A phenylalanine, its ring available for a partner to lean on, sits among the hydrophobic and charged side chains at this site on a DUF4406 domain-containing protein. Our binder is a 124-residue nanobody. Every structure and outcome here comes from a structural model, so they are plausible predictions that no experiment has checked.

Target sequence: MDIKKIYISGKITGLPVREAIAKFRSAAEKIRRFGFEPVSPFDNGLPLEADWAEHIGKDISLLLRCDAIYLLDDYEKSEGARIELCIALHRRMPVFMNVRPKLGFFSVQTFEDYDKEKV

Starting nanobody: DVQLVESGGGLVQPGGSLRLSCAYSGSLNGYFLLDWYRQAPGKERELVAGIYRLGGSTADSTNYADSVKGRFTISRDSAKNTVYLQMNSLKPEDTAVYYCNAERISASGDYNYWGQGTQVTVSS

Backbone model:
């Protein structure tokens, strides 16, 4: 599988705005460092007044044009991120995280592990 | 591209009030932070207040510098494409050039759009 674009999924609403920005930028920087193109919900291009339904719909459209999903640690606390993960799993998209969880209901990779396993 | 035009600055006595306006034009598509900054002579530009709406929230979120909390109120009127800064109980230390800023947030970096600034002078 040729992975090029990776969607960043995590909590945005309910956080101090500067903290939300910083964690998505940190994720994007890591994705670029491993040679991929990050895709962020911060780039969904919606008008300032867009409602939640418009956001989740557009963000799903962005996700579906990516090759993989990168889950931030707080994804379980976000309804939008949980929906995005559900769609990614249904589509059998690779799932990346910063640290592999001990127990999980789905397969997870780290970028470090993926990089070591390339031929 | 976003263009910002401030107005409403002027000379006011201590304890007085002013309302600054920032009219924005162009497309605000994407995540934007709409902020007021100020810069006093010989000092660095500092954040005064910000307003934003995240992920389809039904209301704007706001934040304020500690020095202005309880005295200043940021608001916006989307129908008029305008951000306001209501400044009450003004003090001489509020004297500065006030700038409107729109910061577009992106995974690849930030794009900042600045107005020309409007002078606020608080003096007896």
């Amino acid at each position: 599988m040729d992975i090029k674009k990776i969607y960043i999924s995590g909590k945005i609403t309910g956080l101090p705005v500067r903290e939300a920005i910083a964690k998505f930028r940190s994720a994007a920087e890591k994705i670029r460092r491993f040679g991929f193109e990050p895709v962020s919900p911060f780039d969904n291009g919606l008008p300032l007044e867009a409602d939640w339904a418009e956001h989740i719909g557009k963000d799903i459209s962005l996700l579906l044009r990516c090759d993989a999903i990168y889950l931030l640690d707080d994804y379980e606390k976000s309804e939008g991120a949980r929906i995005e993960l559900c769609i990614a799993l249904h589509r059998r998209m690779p799932v990346f995280m910063n640290v592999r969880p001990k127990l999980g209901f789905f397969s997870v990779q780290t970028f470090e592990d993926y990089d070591k396993e390339k031929v | 591209d976003v263009q910002l035009v401030e107005s409403g600055g002027g000379l006011v006595q201590p304890g007085g009030s002013l309302r600054l306006s920032c009219a924005y034009s162009g497309s605000l598509n994407g995540y934007f932070l709409l902020d007021w900054y100020r810069q006093a002579p010989g000092k660095e530009r500092e954040l005064v207040a910000g307003i934003y709406r995240l992920g389809g929230s039904t209301a704007d979120s706001t934040n304020y510098a500690d020095s202005v909390k309880g005295r200043f109120t940021i608001s916006r009127d989307s129908a008029k494409n305008t951000v306001y800064l209501q400044m009450n109980s003004l003090k001489p230390e509020d004297t500065a050039v006030y700038y409107c800023n729109a910061e577009r947030i992106s995974a690849s970096g930030d794009y900042n759009y600045w107005g020309q600034g409007t002078q606020v002078t608080v003096s007896s």

Each round changes the current lead, the best design so far. Residues belong to the nanobody unless marked as the target's.

## Round 1

We begin with N29→V/G56→R/D110→I, one change in each binding loop. N29 and G56 only graze the target, while D110 forms a salt bridge with target R25. What is the expected effect on binding?

It is expected to fall sharply, and no reliable bound structure emerges. Losing the charge pair may matter, as may crowding at position 56.

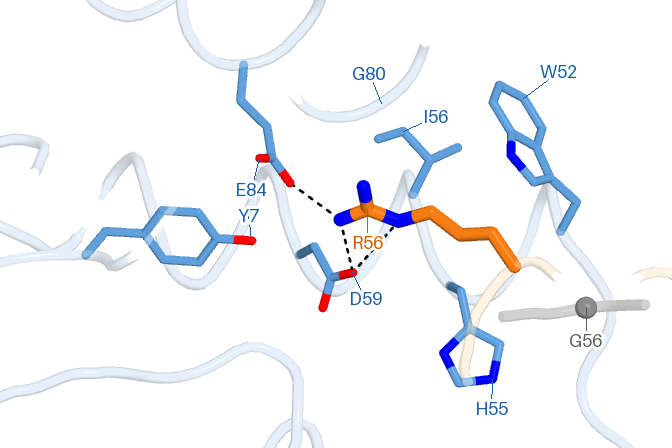
G56→R is shown with the old residue gray, the new one orange, and target residues, including W52, H55 and D59, blue. Dashes in these pictures mark polar contacts in a single prediction; the description keeps to bonds found in a majority of the models.

## Round 2

Y31 rests against target F42 and H55, Y52 against target V17, and G56 lies near target W52. Would Y31→V/Y52→F/G56→N give you a better binder?

No, the prediction is a far worse one, with no dependable placement. Valine may be too short to replace the ring at 31.

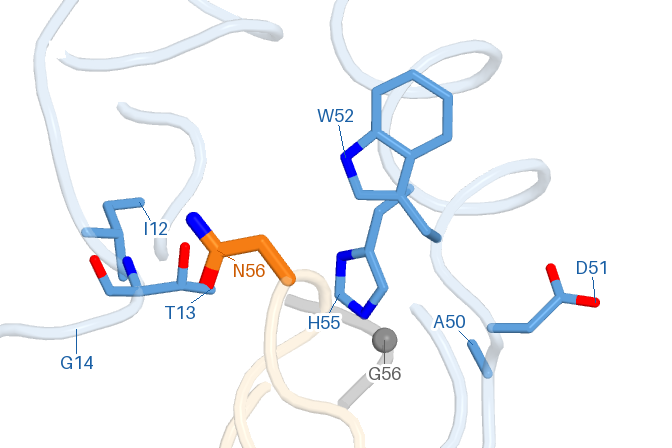
G56→N is overlaid on the earlier design's pose, near target D51, W52 and H55.

## Round 3

In CDR3, the backbone of A107 hydrogen-bonds to target D43, and S108 brushes target R32. Does the A107→S/S108→Y variant hold on more tightly?

Yes, according to the model, and it becomes the current lead. S107 bonds through its backbone to target R32 and D43, and through its hydroxyl to that same aspartate, which S106 releases. Y108 makes only glancing contact, so serine looks the likelier contributor, though neither is tested alone.

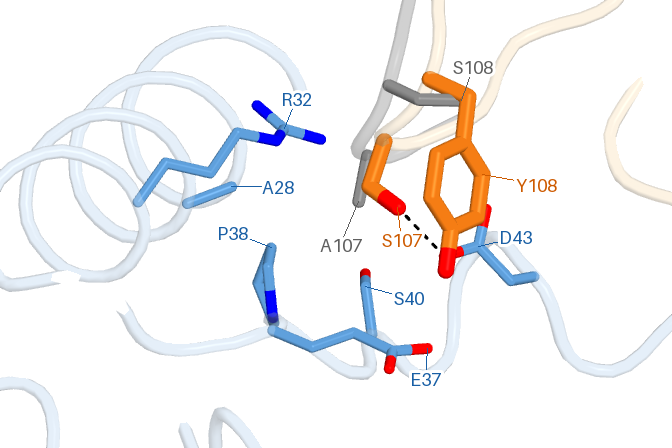
A107→S/S108→Y appears with target R32, E37, P38 and D43.

## Round 4

In CDR2, Y52 leans on target V17, G56 skims the target's D51, W52 and H55, and S57 just reaches target T13. Is binding gained or reduced with Y52→M/G56→A/S57→G?

Predicted binding is gained, and all three changes carry forward. M52 spans target V17, I21 and F42, suggesting that a flexible chain fits this hydrophobic patch well. A56 settles against target D51, W52 and H55, while G57 has no lasting contact. Elsewhere, Y31 gains a hydrogen bond to target H55, and R76 loses its salt bridge to target E49.

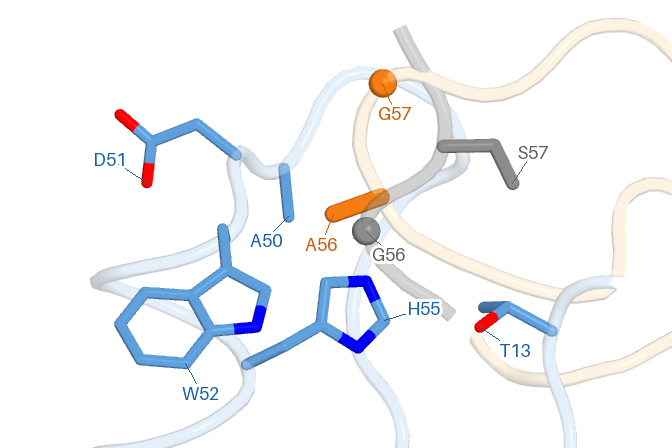
G56→A/S57→G is drawn with target T13, D51, W52 and H55.

## Round 5

N29 now lies against target P47, Y31 engages target F42 and H55, and S106 grazes target F42 and D43. Should you expect N29→D/Y31→G/S106→D to leave binding intact, or change it?

Expect a change much for the worse, with no trustworthy complex. Glycine removes the ring at 31, and D106 could repel target D43.

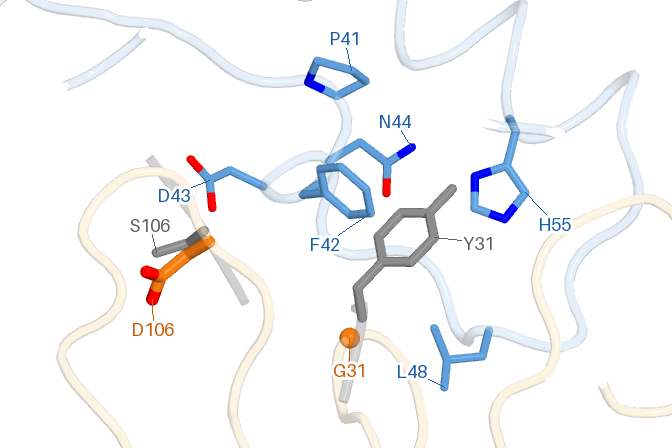
Y31→G/S106→D appears beside target F42, D43 and H55.

## Round 6

L54 nestles among target I12, V17 and A20, and E103 now pairs with target R25. What effect should L54→I/E103→K have?

Little effect is predicted, so the current lead stays. I54 keeps target I12 and V17 but not A20, and K103 finds no steady partner. The salt bridge from 103 therefore seems dispensable.

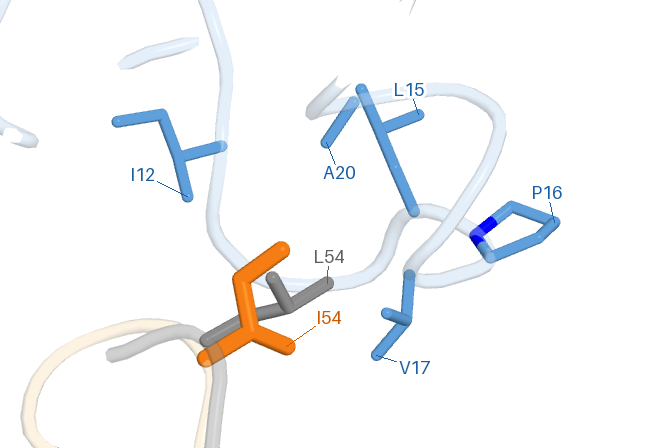
L54→I is shown among target I12, V17 and A20.

## Round 7

Beside L54 and its hydrophobic patch, G55 lightly touches target T13, while S106 skirts target F42 and D43. Would ordering L54→I/G55→T/S106→Y get you a better binder?

No, a much worse one in the model, which cannot place it reliably. Since I54 is tolerated in round 6, suspicion leans toward the other changes or the combination.

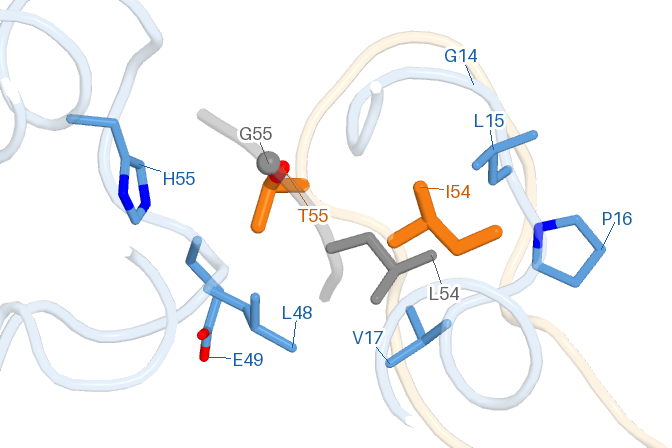
L54→I/G55→T is drawn with target L15, V17, L48 and H55.

## Round 8

Y31 and A56 both meet target H55, and S107 hydrogen-bonds to target R32, P38 and D43. Does Y31→S/A56→S/S107→G tighten the grip?

No, the modelled grip loosens greatly, leaving no convincing arrangement. A ring and a bonding hydroxyl vanish together, and either loss could be costly.

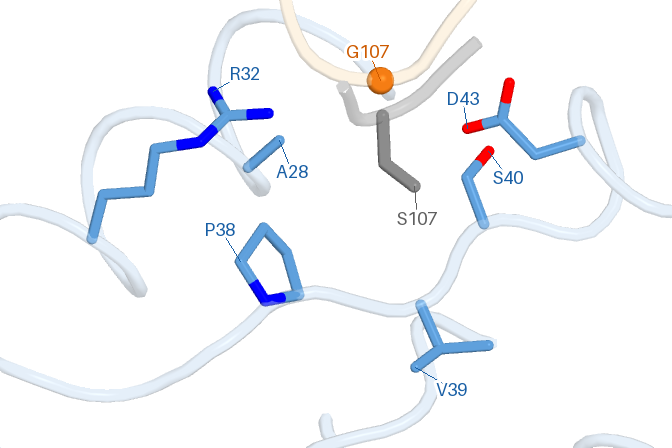
S107→G appears with target R32, P38, V39 and D43.

## Round 9

L54 contacts target I12, V17 and A20, and the hydroxyl of S107 reaches target D43. Is binding gained or reduced with L54→I/S107→A?

Computed binding is greatly reduced, with no clear docking position. Given round 6, the missing hydroxyl is a reasonable suspect. Yet the starting design docks with A107, so its cost may depend on the surrounding sequence.

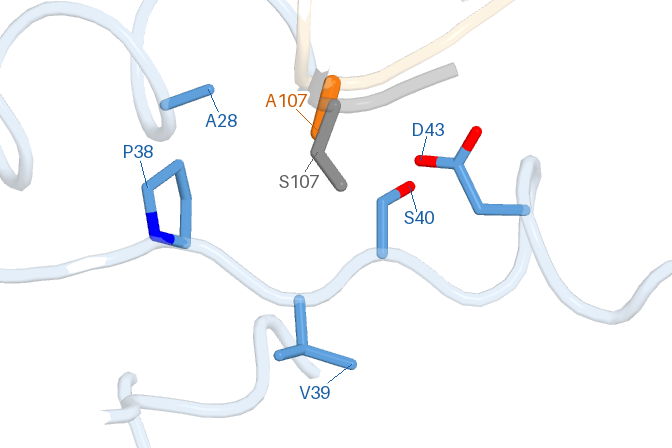
S107→A is shown near target P38, V39 and D43.

## Round 10

G30 bonds backbone to backbone with target L46, L54 covers target I12, V17 and A20, and G55 brushes target T13. Should G30→M/L54→T/G55→A leave binding intact?

It is predicted to weaken severely, and the placement becomes uncertain. Glycine may permit a backbone shape that methionine resists, and threonine offers less hydrophobic surface than leucine.

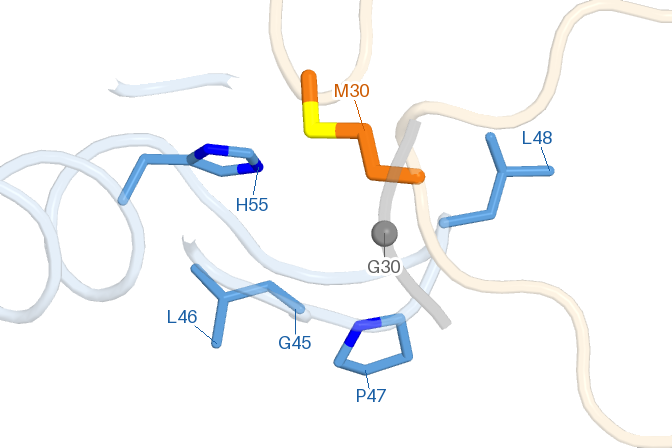
G30→M is overlaid on the earlier design's pose, beside target L46, P47 and L48.

## Round 11

L54 occupies its nonpolar patch, Y108 lies against target D43, and D110 pairs with target R25. What would you expect from L54→D/Y108→W/D110→Y?

Binding is expected to diminish greatly, and no credible complex forms. Placing a charge among hydrocarbons is probably expensive, and the aspartate at 110 is gone again.

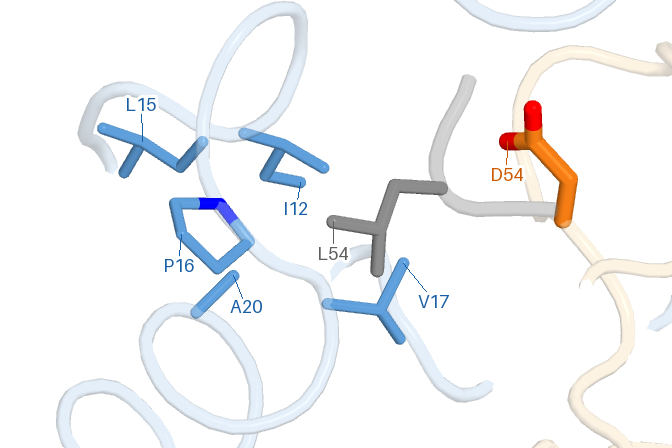
L54→D appears among target I12, V17 and A20.

## Round 12

In CDR1, Y31 presses on target F42 and H55, and L33 on target I21. Would Y31→K/L33→Y improve on the binder you have?

No, it is predicted to be far worse, without a settled position. Lysine probably substitutes poorly for a flat ring, and tyrosine may crowd position 33.

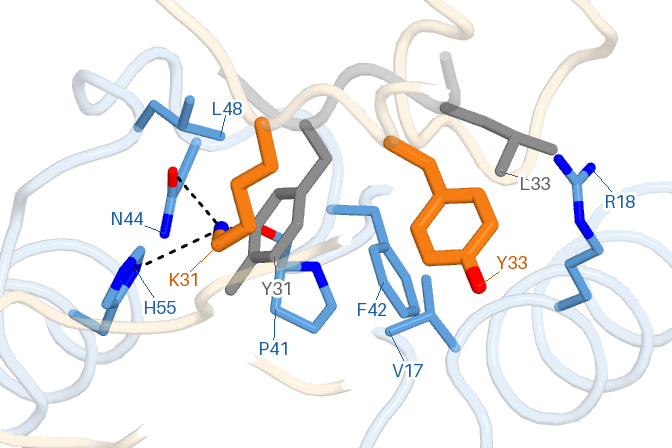
Y31→K/L33→Y is drawn with target V17, R18, F42 and H55.

## Round 13

L54 meets target I12, V17 and A20, whereas S106 hardly touches target F42 and D43. Does the L54→I/S106→N variant hold on more tightly?

No, its predicted hold is much looser. I54 touches target I12 and T13, N106 makes only faint contacts, and M52 loses target I21. That last loss also occurs harmlessly in round 6, so the contacts do not fully explain the drop.

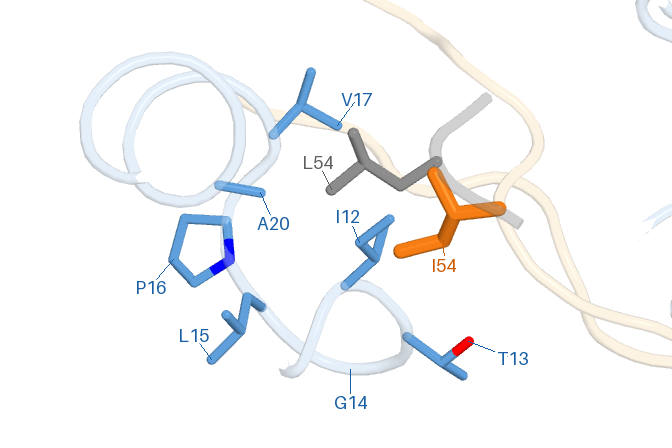
L54→I is shown with target I12, T13, V17 and A20.

## Round 14

Y31 rests on target F42 and hydrogen-bonds to target H55, E103 pairs with target R25, and Y111 has no regular partner. Is binding gained or reduced with Y31→F/E103→Q/Y111→K?

It is gained, the model predicts, and this becomes the current lead. F31 still lies against target F42 and H55, suggesting that the ring matters more than the hydroxyl. Q103 holds target R25 by a hydrogen bond, and K111 stays unengaged. L33 also gains target R18, and L54 target F42. No single change can claim the credit.

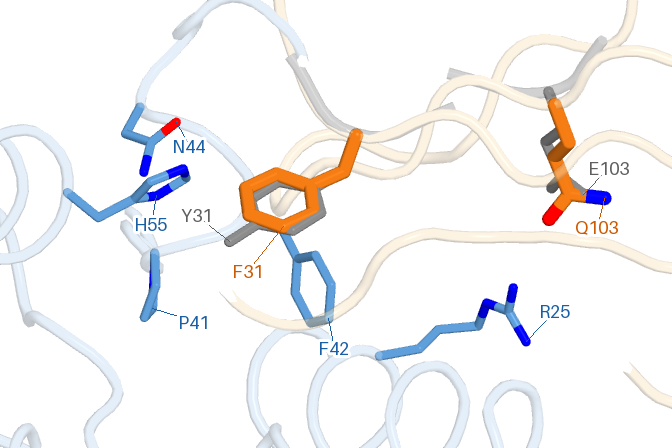
Y31→F/E103→Q appears with target R25, F42 and H55.

## Round 15

F32 makes no lasting contact, and G55 just brushes target T13. Should you expect F32→Y/G55→E to leave binding intact, or change it?

Expect it roughly intact, so the current lead stays. Y32 remains unengaged, E55 reaches target W52, and A56 gains a backbone bond to target A50. Meanwhile L33, M52 and L54 lose target I21, F42 and V17 respectively, which may cancel those gains.

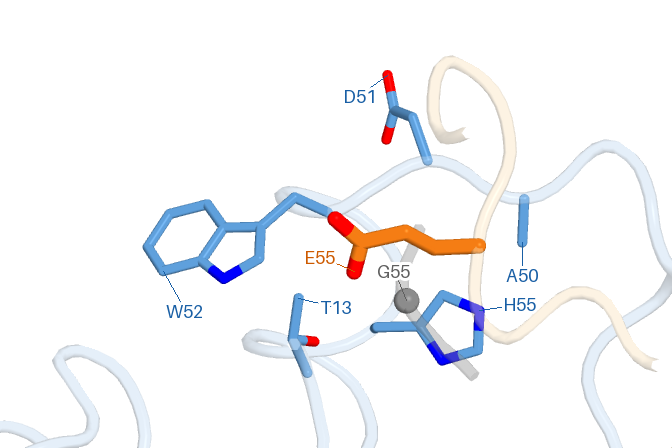
G55→E is drawn near target T13, W52 and H55.

## What this target wants

The best design comes from round 14 and also carries the changes of rounds 3 and 4. It is predicted to bind far better than the start, with a confidently modelled interface.

Final nanobody: DVQLVESGGGLVQPGGSLRLSCAYSGSLNGFFLLDWYRQAPGKERELVAGIMRLGAGTADSTNYADSVKGRFTISRDSAKNTVYLQMNSLKPEDTAVYYCNAQRISSYGDKNYWGQGTQVTVSS

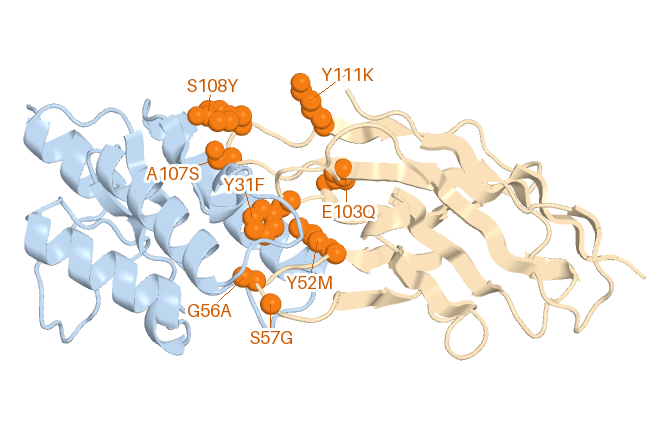
The final complex shows the target pale blue, the binder pale orange, and side chains that differ from the start as orange spheres.

The predictions favor hydrophobic cover around target F42 and the neighboring I12, V17 and I21, supplied by the binder's aromatic ring at 31, methionine at 52, leucine at 54 and isoleucine at 105. They also favor small residues nearby, with G30 bonding to target L46 and A56 against target W52 and H55.

Around that core, they favor polar partners: S107 for target D43, D110 and Q103 for target R25, and the unvaried D35 and N63 for target R18.

They argue against removing the ring at 31, putting polar residues at 54 or 56, and replacing S106, S107 or D110. Each warning rests on changes made in combination, so treat it as an inference.